Researcher: The target is an acylphosphatase from Marinoscillum: MALEIRCFGKVQGVFFRASTKNLADDLKLKGWVQNEVEGSVLIHAEGDYKKLAELLEWSKEGPQFAVVNRVESWEAPDEDYPTFEIRQR

The starting binder is a nanobody: QLQLQESGPGLVKPSETLSLTCTVSGGLIFLTLVRDGWIRQPPGKGLEWIGHIRADGSTKYNPSLENRVTISVDTSKNQFSLKLSSVTAADTAVYYCARRSINPRRGRSLLVRGQGTLVTVSS

A model of the two together, with the target as the first chain:
């Protein structure tokens, strides 16, 4: 089971994607994180569900200079990514 | 792997409260685009929707049952529950907990259901 998270607020240009990758790597989660055209950050994460819960809880605040106003979260199919990567958009 | 498992007494006396718990394993109970809830199937009849609860605590109930139904969440146990008050023999059914998930990127919903538990209302 994969988890997808969309974070809204002041979330681009604040190292959100880099911080997400660092945490995902520490939690041994796979997938990706990307900026969305409308200004949100979208995360796709696969792995242990307790570690996915930790990532979700962290994303409600994000890194030091982020301001997360709202988070959407939902279940998605596993796509079996071998690593966790920052995607460019 | 997401699994939902019902637990609770299989026999309830008339006029008492039916109480069931659903334990969620392999998944998270706090997803904002998830509705967790209950359905039932009386013997020889079709499925009847009871109600659901969302991550923000809001509930929606079948109008025919709404004055007797409470659905709640215990986040510390990754569980949600059903209470149905003032039961009669008509409430005898197999009860299922169920999750409906909406995936906004794929435009699809997914329904996951427990195996079901028979609750008999009898003296």
């Amino acid at each position: 089971m994969a988890l997808e998270i969309r974070c809204f607020g002041k979330v681009q240009g604040v190292f959100f994607r880099a911080s997400t990758k660092n945490l995902a790597d520490d939690l041994k989660l796979k997938g990706w994180v990307q900026n969305e055209v409308e200004g949100s950050v979208l995360i796709h994460a696969e792995g242990d569900y307790k570690k996915l819960a930790e990532l979700l809880e962290w994303s409600k605040e994000g890194p030091q200079f982020a301001v997360v106003n709202r988070v959407e979260s939902w279940e998605a199919p596993d796509e079996d990514y071998p690593t966790f990567e920052i995607r460019q958009r | 792997q997401l699994q939902l498992q019902e637990s609770g007494p299989g026999l309830v006396k008339p006029s008492e409260t039916l109480s069931l718990t659903c334990t969620v394993s392999g998944g998270l109970i706090f997803l904002t685009l998830v509705r967790d809830g209950w359905i039932r199937q009386p013997p020889g009849k079709g499925l009847e929707w009871i109600g659901h609860i969302r991550a923000d605590g809001s509930t929606k109930y079948n109008p025919s049952l709404e004055n007797r139904v409470t659905i709640s969440v215990d986040t510390s146990k990754n569980q949600f529950s059903l209470k149905l008050s003032s039961v009669t023999a008509a409430d005898t059914a197999v009860y299922y907990c169920a999750r409906r998930s909406i995936n906004p990127r794929r435009g699809r919903s997914l329904l996951v259901r427990g195996q079901g538990t028979l609750v008999t209302v009898s003296s």

Where does it sit?

Modeller: Mainly along the target strand carrying Ser73, Trp74 and Glu75. The binder's CDR1 loop pairs backbones with that serine, while CDR3 packs around the tryptophan and forms salt bridges with target Glu4, Glu75 and Glu79. Numbering is sequential along each chain, not by an antibody scheme. Every structure and outcome here is computed, and none is measured.

Researcher: In which direction does binding move with the binder mutation Pro104 to Met?

Modeller: Sharply downward, by prediction. This CDR3 proline rests against target Trp74, and with methionine no reliable pose emerges. The flexible side chain may fit this loop poorly, but there are no new contacts to confirm that. The starting sequence remains the working design.

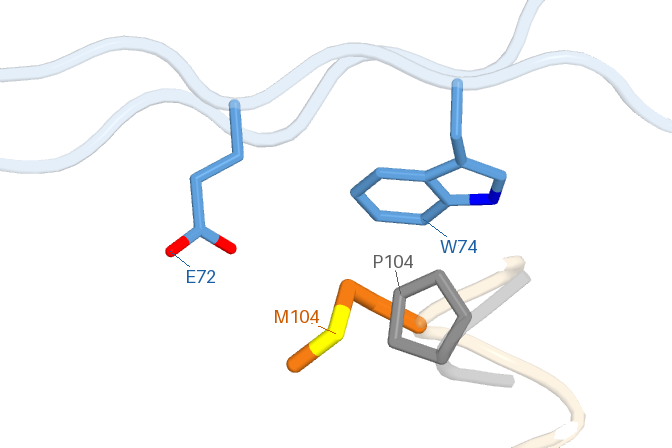
Binder Pro104 to Met beside target Glu72 and Trp74, with the old side chain gray, the new one orange and target residues blue. In every panel, a dashed line is a polar contact in that particular model; the text follows the consensus of the predictions, so the two can differ.

Researcher: Does Leu33 to Glu make this a weaker binder?

Modeller: It is predicted to be stronger, and becomes the working design. This CDR1 position keeps its backbone hydrogen bond to target Ser73 and its packing on target Trp74, and now packs against the serine too. Binder Gly26 and Phe30 gain contacts with target Tyr49 and Leu56, while binder Leu28 and Asn103 lose some. The gains may outweigh placing a negative charge near target Glu72.

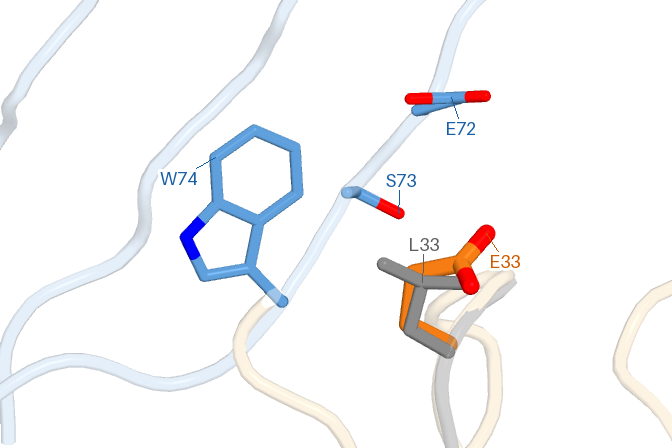
Binder Leu33 to Glu, with target Glu72, Ser73 and Trp74.

Researcher: Which way does Asp36 to Asn push binding?

Modeller: Upward in the model, so it is carried forward. Neither residue at this CDR1 position keeps steady contact with the target. Binder Leu28 regains target Ala53, while binder Phe30 loses its packing on target Leu56. Removing the charge may help indirectly, but the contacts don't explain the gain.

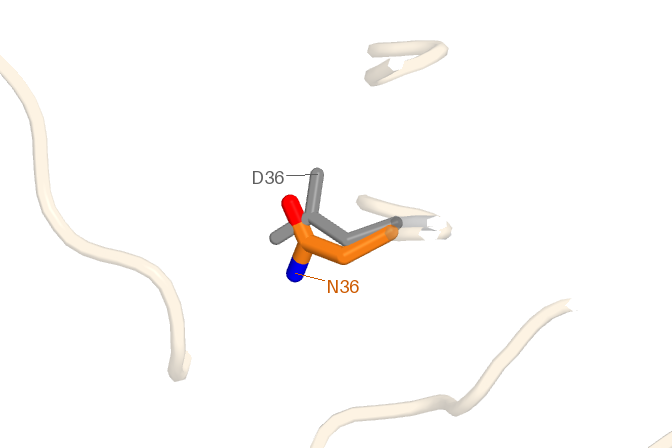
Binder Asp36 to Asn, with no target residue close enough to draw.

Researcher: Tell me whether Ser109 to Val binds better or worse than the working design.

Modeller: Neither; predicted binding is about equal. Serine and valine both lack a lasting target contact at this CDR3 position, which probably explains the indifference. Serine stays.

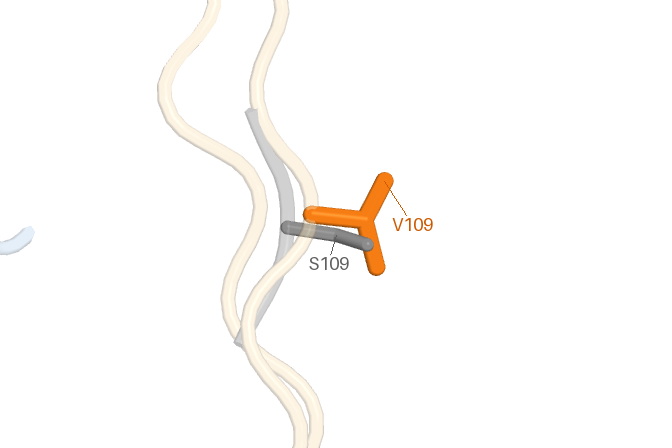
Binder Ser109 to Val, with no target residue near enough to show.

Researcher: After Glu33 to Ile, Ile102 to Tyr, Pro104 to Tyr and Arg106 to Ser together, does binding go down?

Modeller: Yes, it is predicted to fall steeply, and none is kept. Beforehand, binder Glu33 and Pro104 lie against target Trp74, binder Ile102 grazes it, and binder Arg106 pairs with target Glu4 and Glu79. Afterward the binder cannot be placed with confidence, and this round cannot single out a cause.

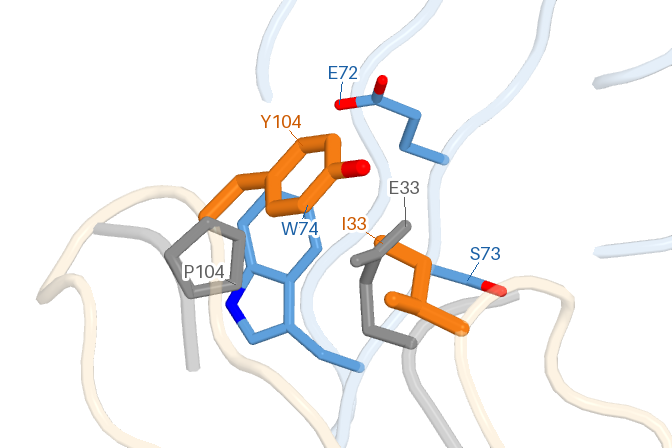
Binder Glu33 to Ile and Pro104 to Tyr, with target Glu72, Ser73 and Trp74.

Researcher: Does Arg106 to Ser alone compromise recognition?

Modeller: No, predicted recognition is about the same. Serine gives up the salt bridges to target Glu4 and Glu79 and the packing against target Pro77. Such bridges may add little because water competes for the charges. This mutation alone therefore doesn't account for the previous round. The working design is unchanged.

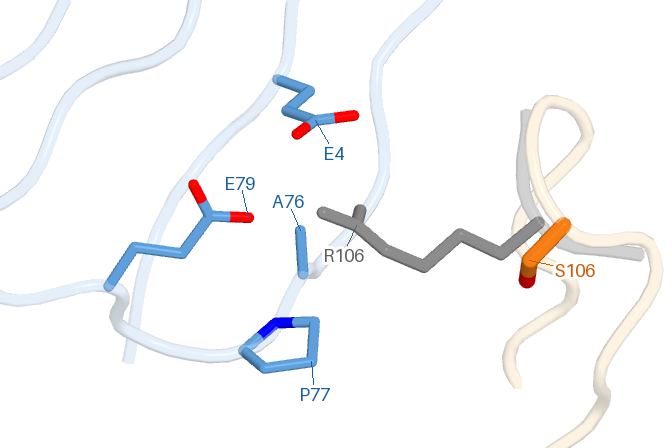
Binder Arg106 to Ser, with target Glu4, Pro77 and Glu79.

Researcher: Where does binding move with Leu31 to Ala, Glu33 to Lys, Asn103 to Arg and Arg105 to Leu?

Modeller: Far downward in the prediction, so the set is dropped. All four original binder residues touch target Trp74, from both CDR1 and CDR3, and their replacements yield no dependable pose. Changing size and charge all around that ring plausibly spoils the fit, though no mutation is isolated.

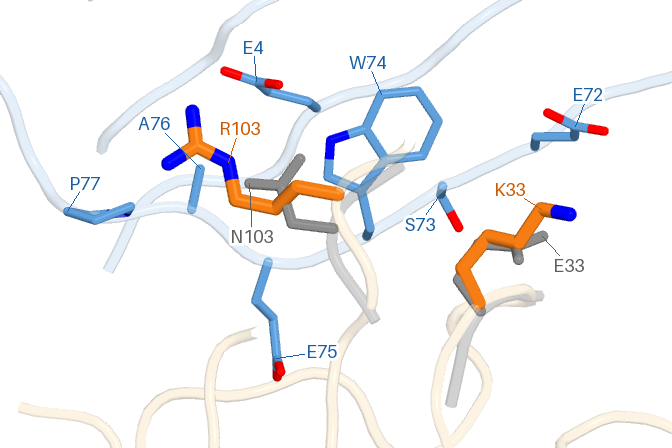
Binder Asn103 to Arg and Glu33 to Lys, with target Glu4 and Glu72 through Pro77.

Researcher: Might Asn103 to Tyr make the binder weaker?

Modeller: Yes, it is modelled as weaker, and asparagine stays. The asparagine hydrogen-bonds to target Trp74 and the backbone of target Glu75. Tyrosine loses those bonds and lies against target Ala76 and Pro77 instead. Its ring seems too bulky for the spot the small amide occupies.

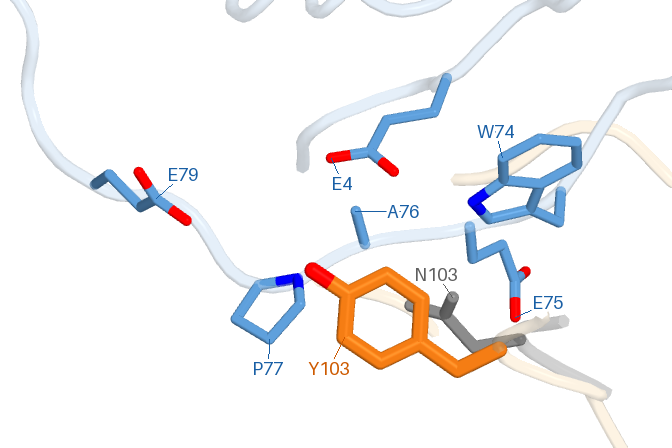
Binder Asn103 to Tyr, with target Trp74, Glu75, Ala76 and Pro77.

Researcher: In which direction do Thr32 to Val, Ser101 to Gly, Ile102 to Val and Arg106 to Lys push binding?

Modeller: Strongly downward, as computed, and none is adopted. Binder positions 32, 101 and 106 lose steady contact, while 102 still only brushes target Trp74. The pose shifts, and CDR1's backbone pairing with target Ser73 disappears. Removing the threonine and serine hydroxyls, which bond to target Ser73 and Glu75 respectively, may contribute.

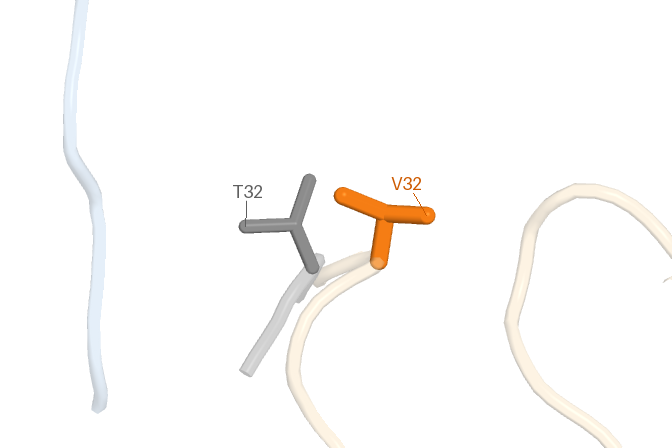
Binder Thr32 to Val, with the old binder laid onto the new pose and no target residue close enough to draw.

Researcher: Do Leu28 to Arg, Thr32 to Phe, Glu33 to Ser and Arg99 to Tyr leave binding better or worse?

Modeller: Much worse, by prediction, so the working design stands. Binder Leu28 ordinarily touches target Ala53, binder Thr32 and Glu33 pair with target Ser73, and binder Arg99 forms a salt bridge with target Glu75. The variant has no trustworthy pose, perhaps because several anchors change at once.

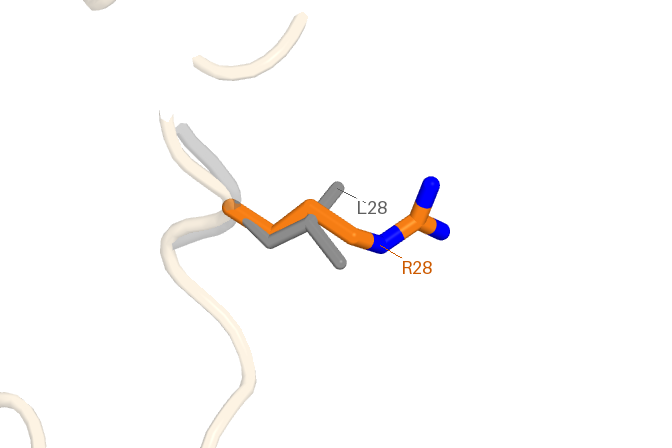
Binder Leu28 to Arg, with the old binder overlaid on the new pose and no target residue within drawing range.

Researcher: With Gly26 to Leu, Phe30 to Ile, Glu33 to Ala and Arg99 to Phe, does binding drop?

Modeller: Yes, predicted binding drops a long way, and these are discarded. Originally, binder Gly26 bonds through its backbone to target Tyr49, binder Phe30 skims target Leu56, and binder Glu33 pairs with target Ser73. No convincing pose remains. Phenylalanine cannot reproduce arginine's salt bridge to target Glu75, but its share of the loss is unknown.

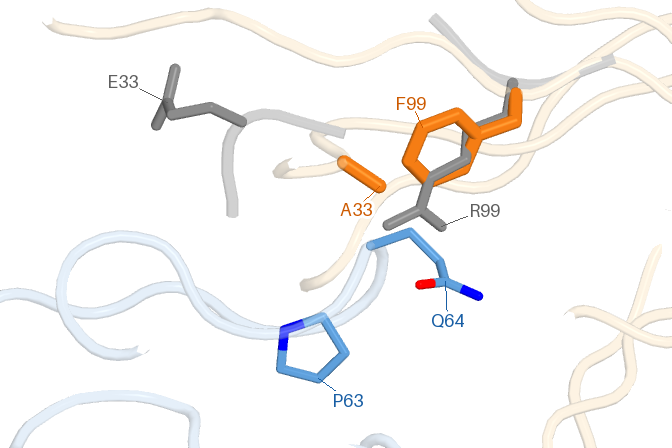
Binder Glu33 to Ala and Arg99 to Phe, with the old binder laid onto the new pose beside target Pro63 and Gln64.

Researcher: Does Thr32 to Leu compromise recognition of the target?

Modeller: Yes, severely in the model, so threonine stays. It hydrogen-bonds to target Ser73 through both backbone and side chain, and rests on target Glu72. With leucine, the binder finds no secure placement. A small hydroxyl-bearing residue seems important, which also fits the rounds containing valine or phenylalanine here.

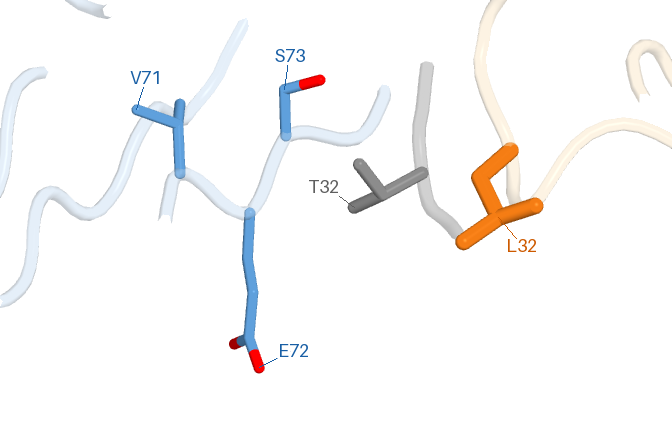
Binder Thr32 to Leu, with target Val71, Glu72 and Ser73.

Researcher: Which way does binding move with Ile29 to Leu, Val34 to Thr, Ile102 to Tyr and Arg106 to Ser?

Modeller: Upward in the prediction, and all four enter the working design. Binder position 29 still has no steady contact, 34 now grazes target Glu75, 102 still brushes target Trp74, and 106 loses its salt bridges. Binder Ser101 moves its hydrogen bond to the backbone of target Glu75, and both it and binder Leu110 gain packing there. That closer fit may explain the gain, but no single mutation can be credited.

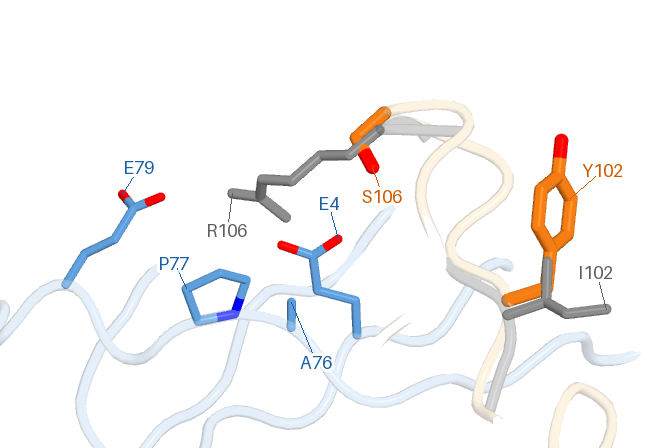
Binder Arg106 to Ser and Ile102 to Tyr, with target Glu4, Ala76, Pro77 and Glu79.

Researcher: Is the binder weaker with Asn103 to Asp?

Modeller: Not weaker, just about equivalent by prediction. Aspartate loses the hydrogen bond to target Trp74 and brings a like charge near target Glu4, yet still packs on the tryptophan. Binder Arg105 also gains contact with target Leu42. Compact shape may matter more here than the hydrogen bond. Asparagine is retained.

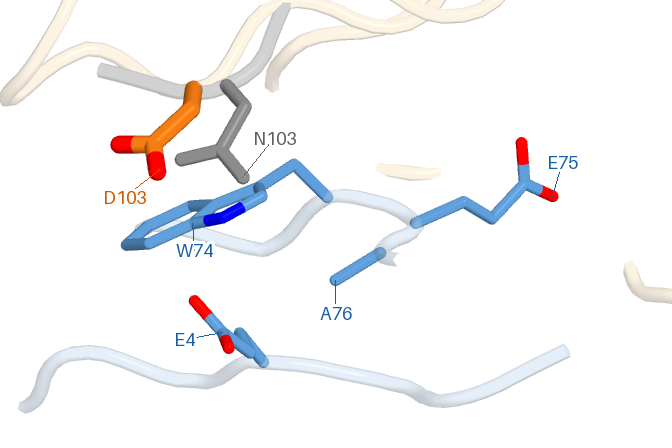
Binder Asn103 to Asp, with target Glu4, Trp74, Glu75 and Ala76.

Researcher: Where do Lys60 to Asn, Tyr102 to Phe, Pro104 to Arg and Leu110 to Thr push binding?

Modeller: Nowhere much; predicted binding stays level, and none is carried forward. Binder position 60, in CDR2, has no steady contact either way, and 102 still skims target Trp74. Arginine packs on that ring as proline does, so proline is replaceable in this setting. Threonine loses leucine's contacts with target Met1, Glu75 and Ala76, while binder Arg105 gains a salt bridge to target Glu79. Gains and losses may cancel.

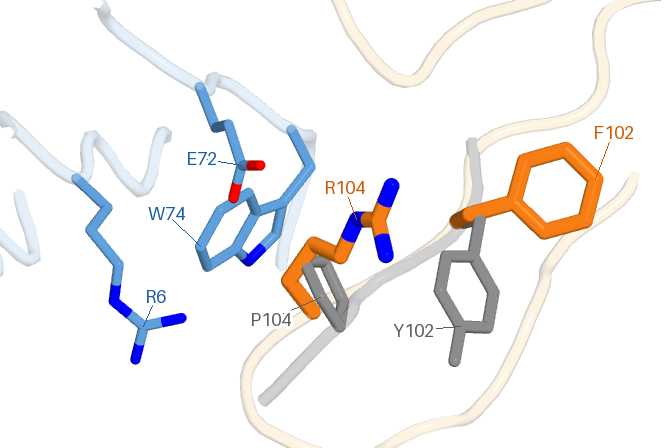
Binder Pro104 to Arg and Tyr102 to Phe, with target Arg6, Glu72 and Trp74.

Researcher: Tell me whether Leu31 to Gly leaves binding better or worse.

Modeller: Worse, as modelled, so leucine stays. It nestles among target Leu3, Ser73, Trp74 and Glu75, whereas glycine hardly reaches the serine. Binder Thr32 and Glu33 also lose hydrogen bonds to target Ser73, despite new contacts elsewhere. The leucine's hydrophobic bulk probably helps hold CDR1 against the strand.

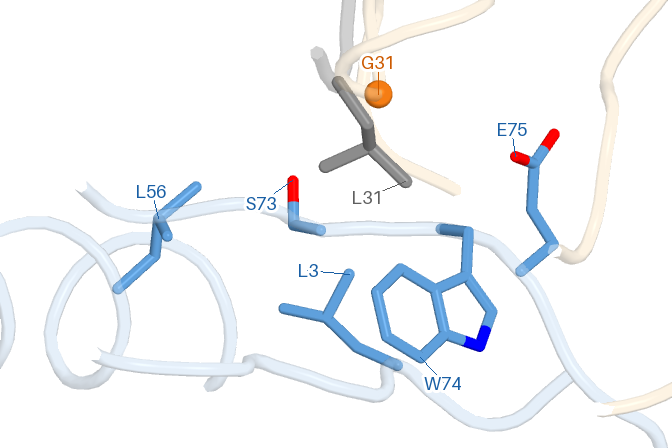
Binder Leu31 to Gly, with target Leu3, Leu56, Ser73, Trp74 and Glu75.

Researcher: Which design comes out best overall?

Modeller: The one carrying Ile29 to Leu, Leu33 to Glu, Val34 to Thr, Asp36 to Asn, Ile102 to Tyr and Arg106 to Ser. It has a confidently modelled interface and is predicted to bind far better than the start. Its sequence is: QLQLQESGPGLVKPSETLSLTCTVSGGLLFLTETRNGWIRQPPGKGLEWIGHIRADGSTKYNPSLENRVTISVDTSKNQFSLKLSSVTAADTAVYYCARRSYNPRSGRSLLVRGQGTLVTVSS

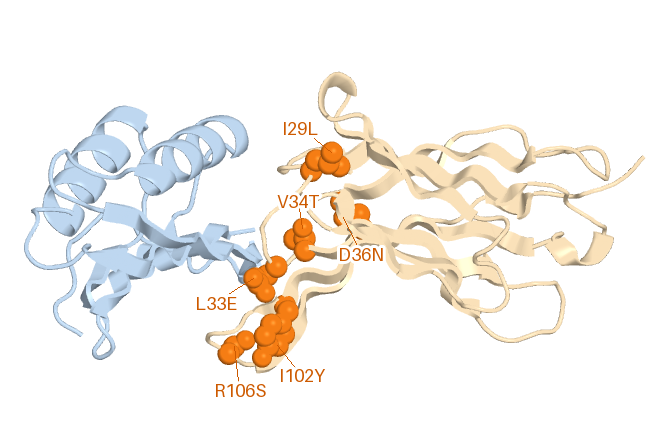
The whole final complex, with the target pale blue, the binder pale orange and side chains that differ from the start as orange spheres.

Researcher: What does this target want from a binder?

Modeller: The predictions favor a close fit along target Ser73, Trp74 and Glu75. In the binder's CDR1, that means a hydrophobic leucine at 31, a small hydroxyl-bearing threonine at 32, and backbone pairing at 32 and 33. Glutamate outperforms leucine at 33, and asparagine outperforms aspartate at 36, off the interface.

In the binder's CDR3, they favor compact asparagine or aspartate at 103 and a residue at 104 that packs on target Trp74: proline or, in one combination, arginine. The best design also holds target Glu75 with binder Arg99, Ser101 and Leu110, and target Glu4 with binder Arg105, though none of these is tested alone. The salt bridges of binder Arg106 appear dispensable.

The predictions argue against glycine at binder position 31, hydrophobic replacements at 32, a bulky ring at 103, methionine at 104, and changing several of the strand's anchors in CDR1 and CDR3 together.